# Side-chain swaps in a minibinder against Skt5p

The site on Skt5p from *Rhizophagus irregularis* posed a problem of mixed chemistry. Its helices displayed leucine, methionine and aromatic side chains, while neighboring loops carried charges of both signs. A binder had to cover the hydrophobic surface without leaving the surrounding polar groups short of partners.

Target sequence: MCNLGNCYRNGISVKKDYNKAFKLFKQSAEGGYSGGIMMLGYCYNNGIGTKIDKQKAFELYQNAANLGDNVAQNNLALMYEKGDGIAKDIDKAIYWYEKSAKQGYELAKNNLSNLQKKINNL

Starting sequence of the 72-residue binder: MTIEEMLEELKKQLEERYGKEKVEDFIESIEDYEEEEGVEKLAEKVKKKFPEIPEDEIIKFILLFRAAYLLD

Here is the predicted structure of the unmutated complex.
Amino acid sequence: MCNLGNCYRNGISVKKDYNKAFKLFKQSAEGGYSGGIMMLGYCYNNGIGTKIDKQKAFELYQNAANLGDNVAQNNLALMYEKGDGIAKDIDKAIYWYEKSAKQGYELAKNNLSNLQKKINNL
Amino acid sequence: MTIEEMLEELKKQLEERYGKEKVEDFIESIEDYEEEEGVEKLAEKVKKKFPEIPEDEIIKFILLFRAAYLLD
Repeated sequence: MCNLGNCYRNGISVKKDYNKAFKLFKQSAEGGYSGGIMMLGYCYNNGIGTKIDKQKAFELYQNAANLGDNVAQNNLALMYEKGDGIAKDIDKAIYWYEKSAKQGYELAKNNLSNLQKKINNL
Repeated sequence: MTIEEMLEELKKQLEERYGKEKVEDFIESIEDYEEEEGVEKLAEKVKKKFPEIPEDEIIKFILLFRAAYLLD
């Protein structure tokens, strides 16, 4: 078995394994790591190794966002902005985009700017 | 947003904070990992080499790096 770095550098594909990805993220989330909690939420949001469950994804993103994970903060803001699995809440979307953007997450800066433009055009 | 896009954004953030050369060394230290070695154990080894990088960021990078291979 090649290590992950050699596969990446040599362009060697590995077979998709959604169940292994889910297990990896679940173990890390159980260890209390905010990145693992965020990635487990990503699995529930997209059906990776599990059935899609937007409410579970929201709960995990909220947990990871409160622990400071900037990707989770951006993804939580997106859920609030679109009302994806939860009630739409633009004030909370702005709040979480701002927290993520302050940590330097460029996607959150862009999402916040776009949302503010939409509000100004109302 | 894909796992690969998340990984590239995190890489850019680390490069802005720590410089491209340090981030390349950081990535190489993660690339020498055998799959069976747990994420926590690898993060501890990497944290010793790069004490300025927070453990949560190290773990998130390891998780995203592994996910790119598992979900590609």

All structures and effects on binding described here were computational predictions, and none was measured. Each mutant was made from the running best and compared with it, and swaps always refer to binder residues.

## p.Leu70Phe

Applied to the starting design, p.Leu70Phe was predicted to be binding-neutral and was not kept. Like leucine, phenylalanine in helix 4 lay against target Lys20 and Ala21 and formed a backbone hydrogen bond with target Asp17. The ring also reached target Leu24, but binder Glu40 lost its hydrogen bond to target Tyr33.

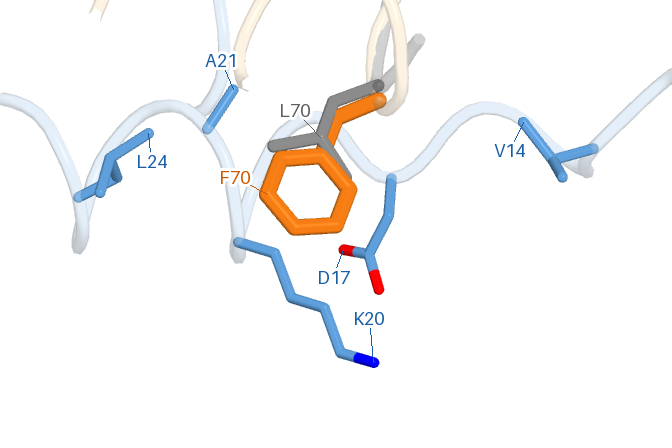
The p.Leu70Phe swap near target Lys20, Ala21 and Leu24, with the old side chain gray, the new one orange and target residues blue. Each close-up shows one of several predicted models, with close polar atoms joined by dashes; the description keeps to bonds found in a majority of the models.

## p.Ile59Val

The p.Ile59Val mutant looked like an improvement in the model and became the running best. Valine preserved this helix 4 position's contact with target Tyr33, and binder Glu55 now touched and hydrogen-bonded to the same tyrosine. Removing one carbon may have let the helix settle closer to the ring.

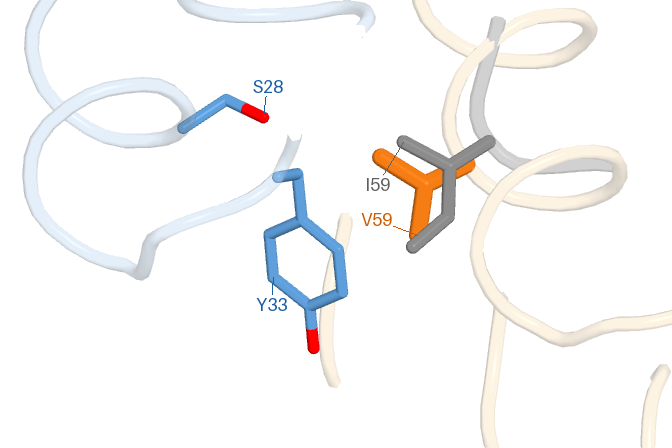
The p.Ile59Val swap beside target Ser28 and Tyr33.

## p.Met6Gln

The p.Met6Gln swap seemed to diminish predicted affinity sharply and was discarded. Methionine in helix 1 had rested against target Tyr42 and Val71, whereas the mutant could not be placed reliably. An amide was probably a poor substitute on this hydrophobic patch.

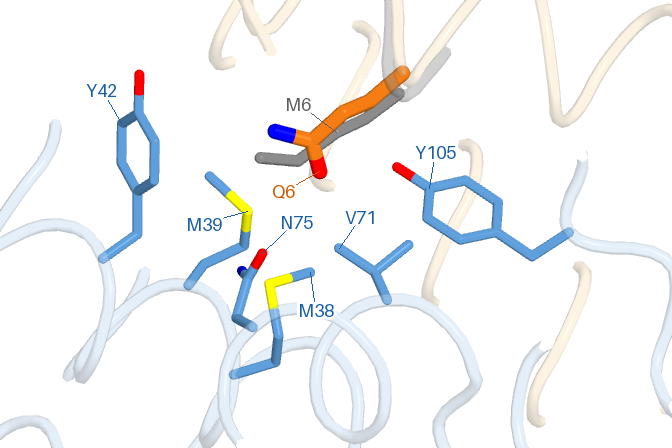
The p.Met6Gln swap near target Met38, Tyr42 and Val71.

## p.Lys60Arg

Taken on its own, p.Lys60Arg appeared to disfavor modelled binding and was dropped. Lysine in helix 4 had formed a salt bridge with target Asp69, hydrogen-bonded to target Asn70 and touched target Val71. Arginine retained only the hydrogen bond, suggesting that its broader head group fitted poorly despite the conserved charge.

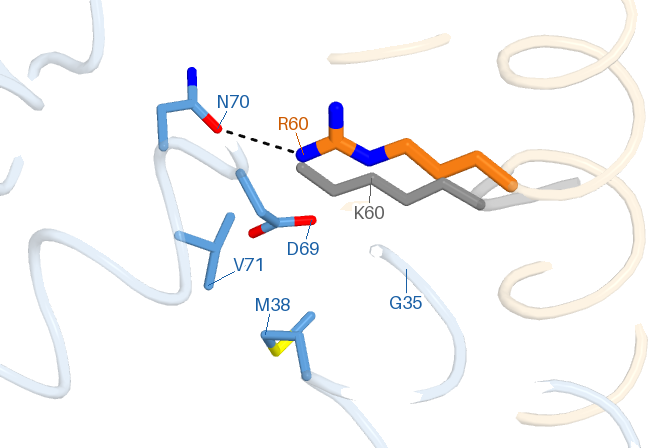
The p.Lys60Arg swap near target Asp69, Asn70 and Val71.

## p.Asp32Asn

Applied to the running best, p.Asp32Asn was computed to be binding-neutral and was not retained. Both side chains only grazed target Asn3 from helix 2, so the charge probably mattered little. Binder Asp72 lost a backbone hydrogen bond to target Lys16 without evident cost.

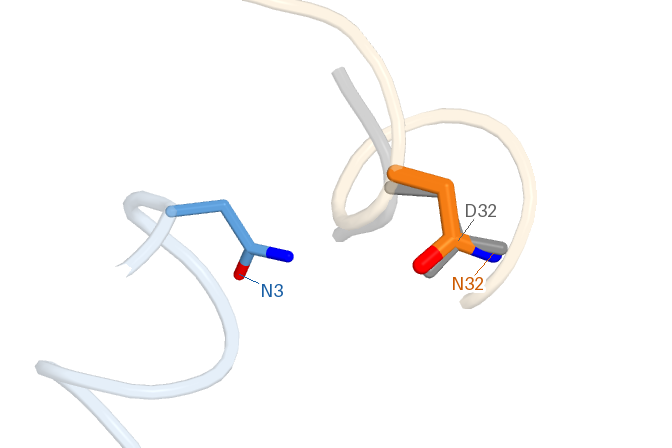
The p.Asp32Asn swap beside target Asn3.

## p.Glu31Tyr

The p.Glu31Tyr mutant looked about even in the prediction, and the running best stood. Glutamate in helix 2 had made a salt bridge with target Arg9, touched target Gly5 and formed a backbone hydrogen bond to target Asn3. Tyrosine held no lasting contact, which suggested that these interactions were dispensable.

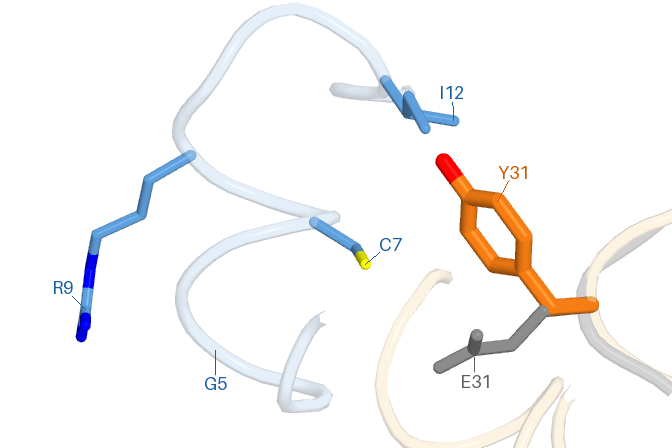
The p.Glu31Tyr swap near target Gly5 and Arg9.

## p.Glu9Arg

The p.Glu9Arg swap seemed to reduce computed affinity severely and was rejected. Glutamate in helix 1 had lain along target Tyr105 and Glu106, hydrogen-bonding to the latter's backbone. With arginine, the binding arrangement became uncertain. Although a cation near a glutamate might seem attractive, arginine could not have accepted a backbone hydrogen bond as a carboxylate does, which may explain the loss.

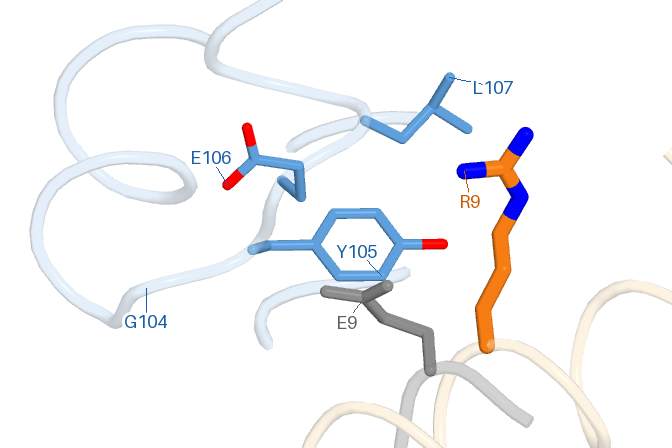
The p.Glu9Arg swap beside target Tyr105 and Glu106.

## p.Ala67Leu

By itself, p.Ala67Leu appeared to disfavor predicted binding strongly and was discarded. The alanine methyl in helix 4 had met target Phe25, and the leucine mutant gave no dependable complex. The helix probably lay too close to the target to admit three more carbons.

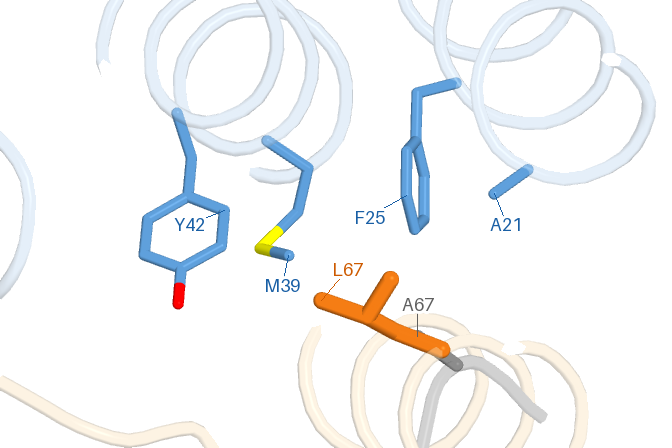
The p.Ala67Leu swap near target Ala21, Phe25 and Met39.

## p.Glu40Tyr

Applied to the running best, p.Glu40Tyr was predicted to disfavor binding and was dropped. Tyrosine in helix 3 kept glutamate's contact with target Tyr33 and added a hydrogen bond to the backbone of target Gln27. Binder Glu35 also reached target Leu4. The Asp72 bond to target Lys16 disappeared, but it had also done so in neutral mutants, so the contacts did not explain the decline.

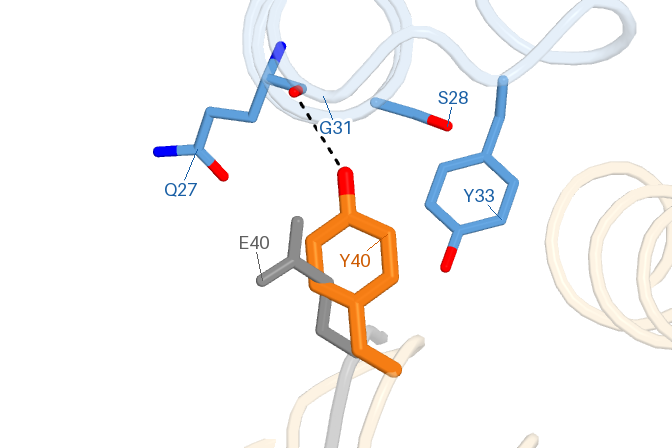
The p.Glu40Tyr swap near target Gln27 and Tyr33.

## p.Val59Leu

The p.Val59Leu mutant looked like a step backward in the model, so valine stayed. The contact with target Tyr33 gave way to an uncertain placement of the binder. Together with the isoleucine result, this suggested a space best filled by a short side chain branched near the backbone.

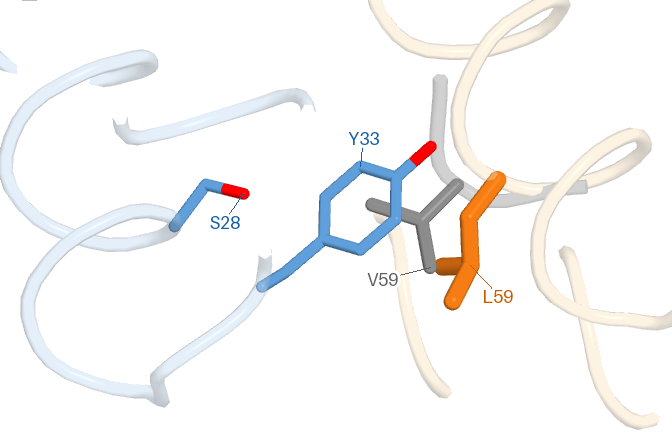
The p.Val59Leu swap beside target Ser28 and Tyr33.

## p.Leu64His

The p.Leu64His swap seemed to diminish expected affinity and was not kept. Histidine in helix 4 still touched target Met39, but its polar ring probably suited methionine less well than leucine had. Binder Gln13 and Leu63 gained contacts with target Tyr105 and Gly35, respectively, while Glu55 no longer lay against target Tyr33.

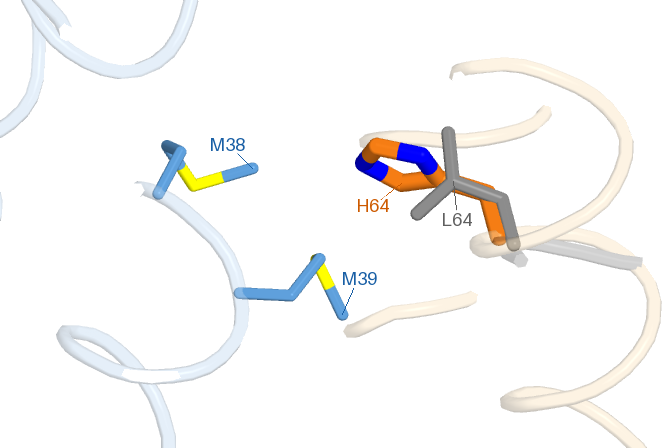
The p.Leu64His swap beside target Met38 and Met39.

## p.Glu55Arg

Taken on its own, p.Glu55Arg appeared binding-neutral in the prediction and was not adopted. Arginine in helix 4 still leaned on target Tyr33 but lacked glutamate's hydrogen bond to it. Neither that bond nor the sign of the charge seemed essential.

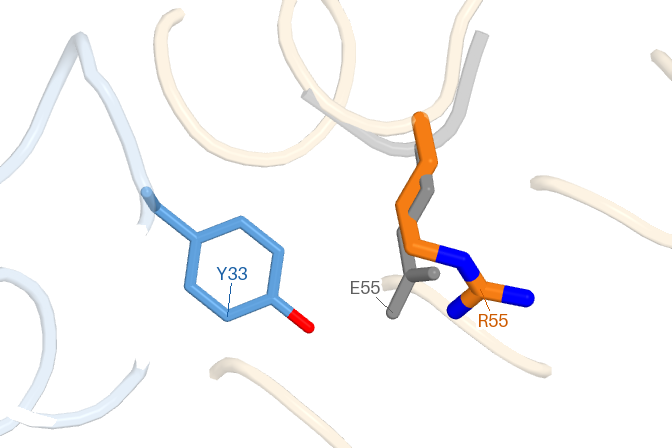
The p.Glu55Arg swap beside target Tyr33.

## p.Asp56Gln

Applied to the running best, p.Asp56Gln was predicted to favor binding and was carried forward. Aspartate in helix 4 had only skimmed target Tyr33 and Ser34. Glutamine lay against the tyrosine and hydrogen-bonded to both the backbone and side chain of the serine, probably helped by its extra methylene and an amide able to donate and accept. Binder Glu31 also gained a backbone bond with target Gly5, while Asp72 lost its bond to target Lys16.

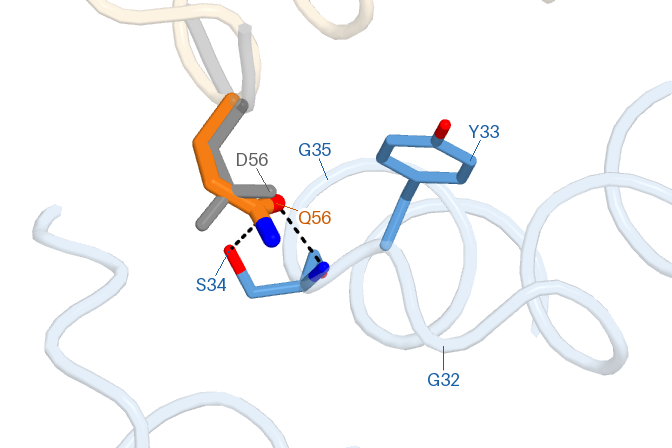
The p.Asp56Gln swap near target Tyr33 and Ser34.

## p.Leu63Phe

The p.Leu63Phe mutant looked like a large step backward in the model and was rejected. Leucine in helix 4 had nestled among target Leu24, Phe25 and Ser28, whereas phenylalanine left the binder without a credible position. The rigid ring was probably too bulky for this hollow.

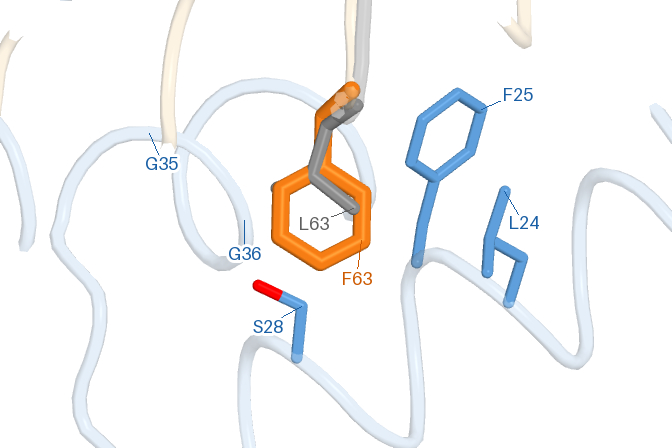
The p.Leu63Phe swap near target Leu24, Phe25 and Ser28.

## p.Met1Gln/p.Tyr69Asp

Together, p.Met1Gln/p.Tyr69Asp seemed to enhance predicted affinity, and both were carried forward. At the N-terminus, methionine had touched target Tyr105 and Leu107. Glutamine kept the leucine contact, hydrogen-bonded to Tyr105 and made a backbone hydrogen bond to target Tyr42.

In helix 4, tyrosine had covered target Leu4, Cys7, Tyr8 and Val14, with hydrogen bonds to the backbones of Leu4 and Tyr8. Aspartate made no persistent contact, and binder Glu31 lost its interactions with target Gly5 and Arg9. Neither swap was tried alone, so the gain could not be assigned to either.

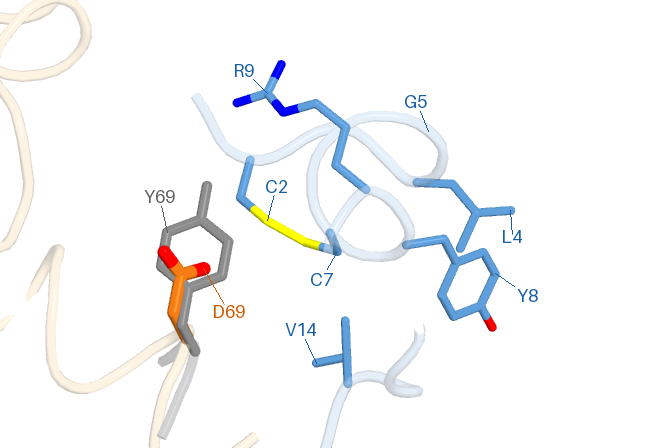
The p.Tyr69Asp swap near target Leu4, Tyr8, Arg9 and Val14.

## p.Leu64His with Gln1, Gln56 and Asp69

As a single swap in this background, p.Leu64His appeared to disfavor computed binding strongly and was discarded. Histidine again preserved the contact with target Met39. Binder Lys60 lost its contact with target Gly35, while Leu63 gained one, and Gln1 and Phe65 reached target Asn74 and Leu4, respectively. The repeated decline supported a preference for a nonpolar side chain, although the contacts did not account for its greater size.

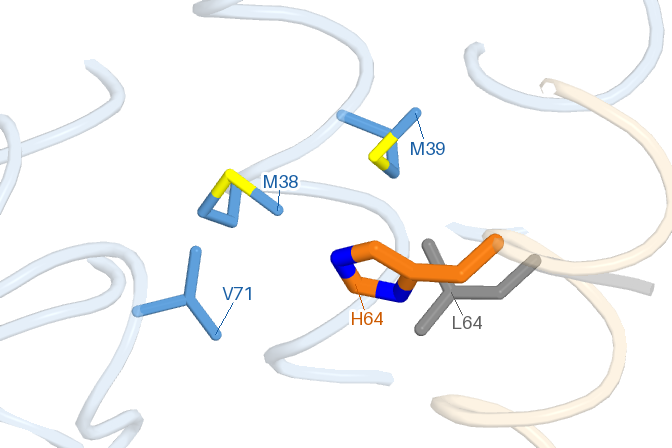
The p.Leu64His swap near target Met38, Met39 and Val71.

## p.Ile3Pro

Applied to the running best, p.Ile3Pro was predicted to favor binding and was retained. Isoleucine had touched target Met39 and Tyr42. Proline kept only the tyrosine contact, while binder Met6 gained one with target Met38. Proline is often well accommodated in a helix's first turn and may have steadied the start of helix 1.

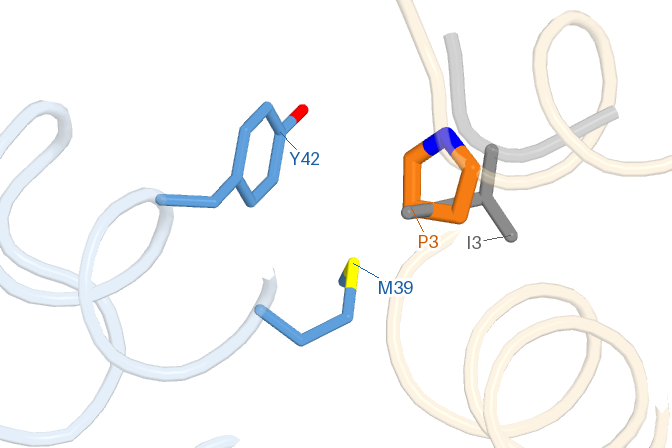
The p.Ile3Pro swap beside target Met39 and Tyr42.

## The resulting design

The best design overall carried p.Met1Gln/p.Ile3Pro/p.Asp56Gln/p.Ile59Val/p.Tyr69Asp. It was predicted to bind far better than the starting design, with a confidently modelled interface. In this complex, binder Asp69 formed a salt bridge with target Arg9 and touched target Val14.

Final binder sequence: QTPEEMLEELKKQLEERYGKEKVEDFIESIEDYEEEEGVEKLAEKVKKKFPEIPEQEIVKFILLFRAADLLD

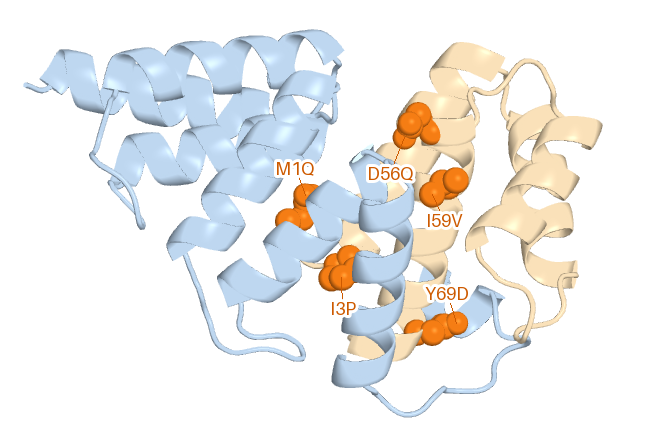
The whole final complex, with the target pale blue, the binder pale orange and side chains that differ from the start shown as orange spheres.

## What the predictions favored

The predictions favored a closely fitted, nonpolar face on binder helix 4: Val59 against target Tyr33, Leu63 among target Leu24, Phe25 and Ser28, Leu64 on target Met39, and a small Ala67 against target Phe25. Helix 1 contributed Pro3 and Met6 around target Tyr42.

Among polar groups, they favored side chains with suitable reach and geometry: Gln56 for target Ser34, Lys60 for target Asp69 and Asn70, and Glu9 for target Tyr105 and Glu106. Gln1 and Asp69 in the binder were supported only as a pair. Binder positions 31, 32, 55 and 70 tolerated the swaps tried.

The changes to avoid, by these predictions, were added bulk at binder positions 59, 63 and 67, polar replacements at 6 and 64, arginine at 9 or 60, and tyrosine at 40.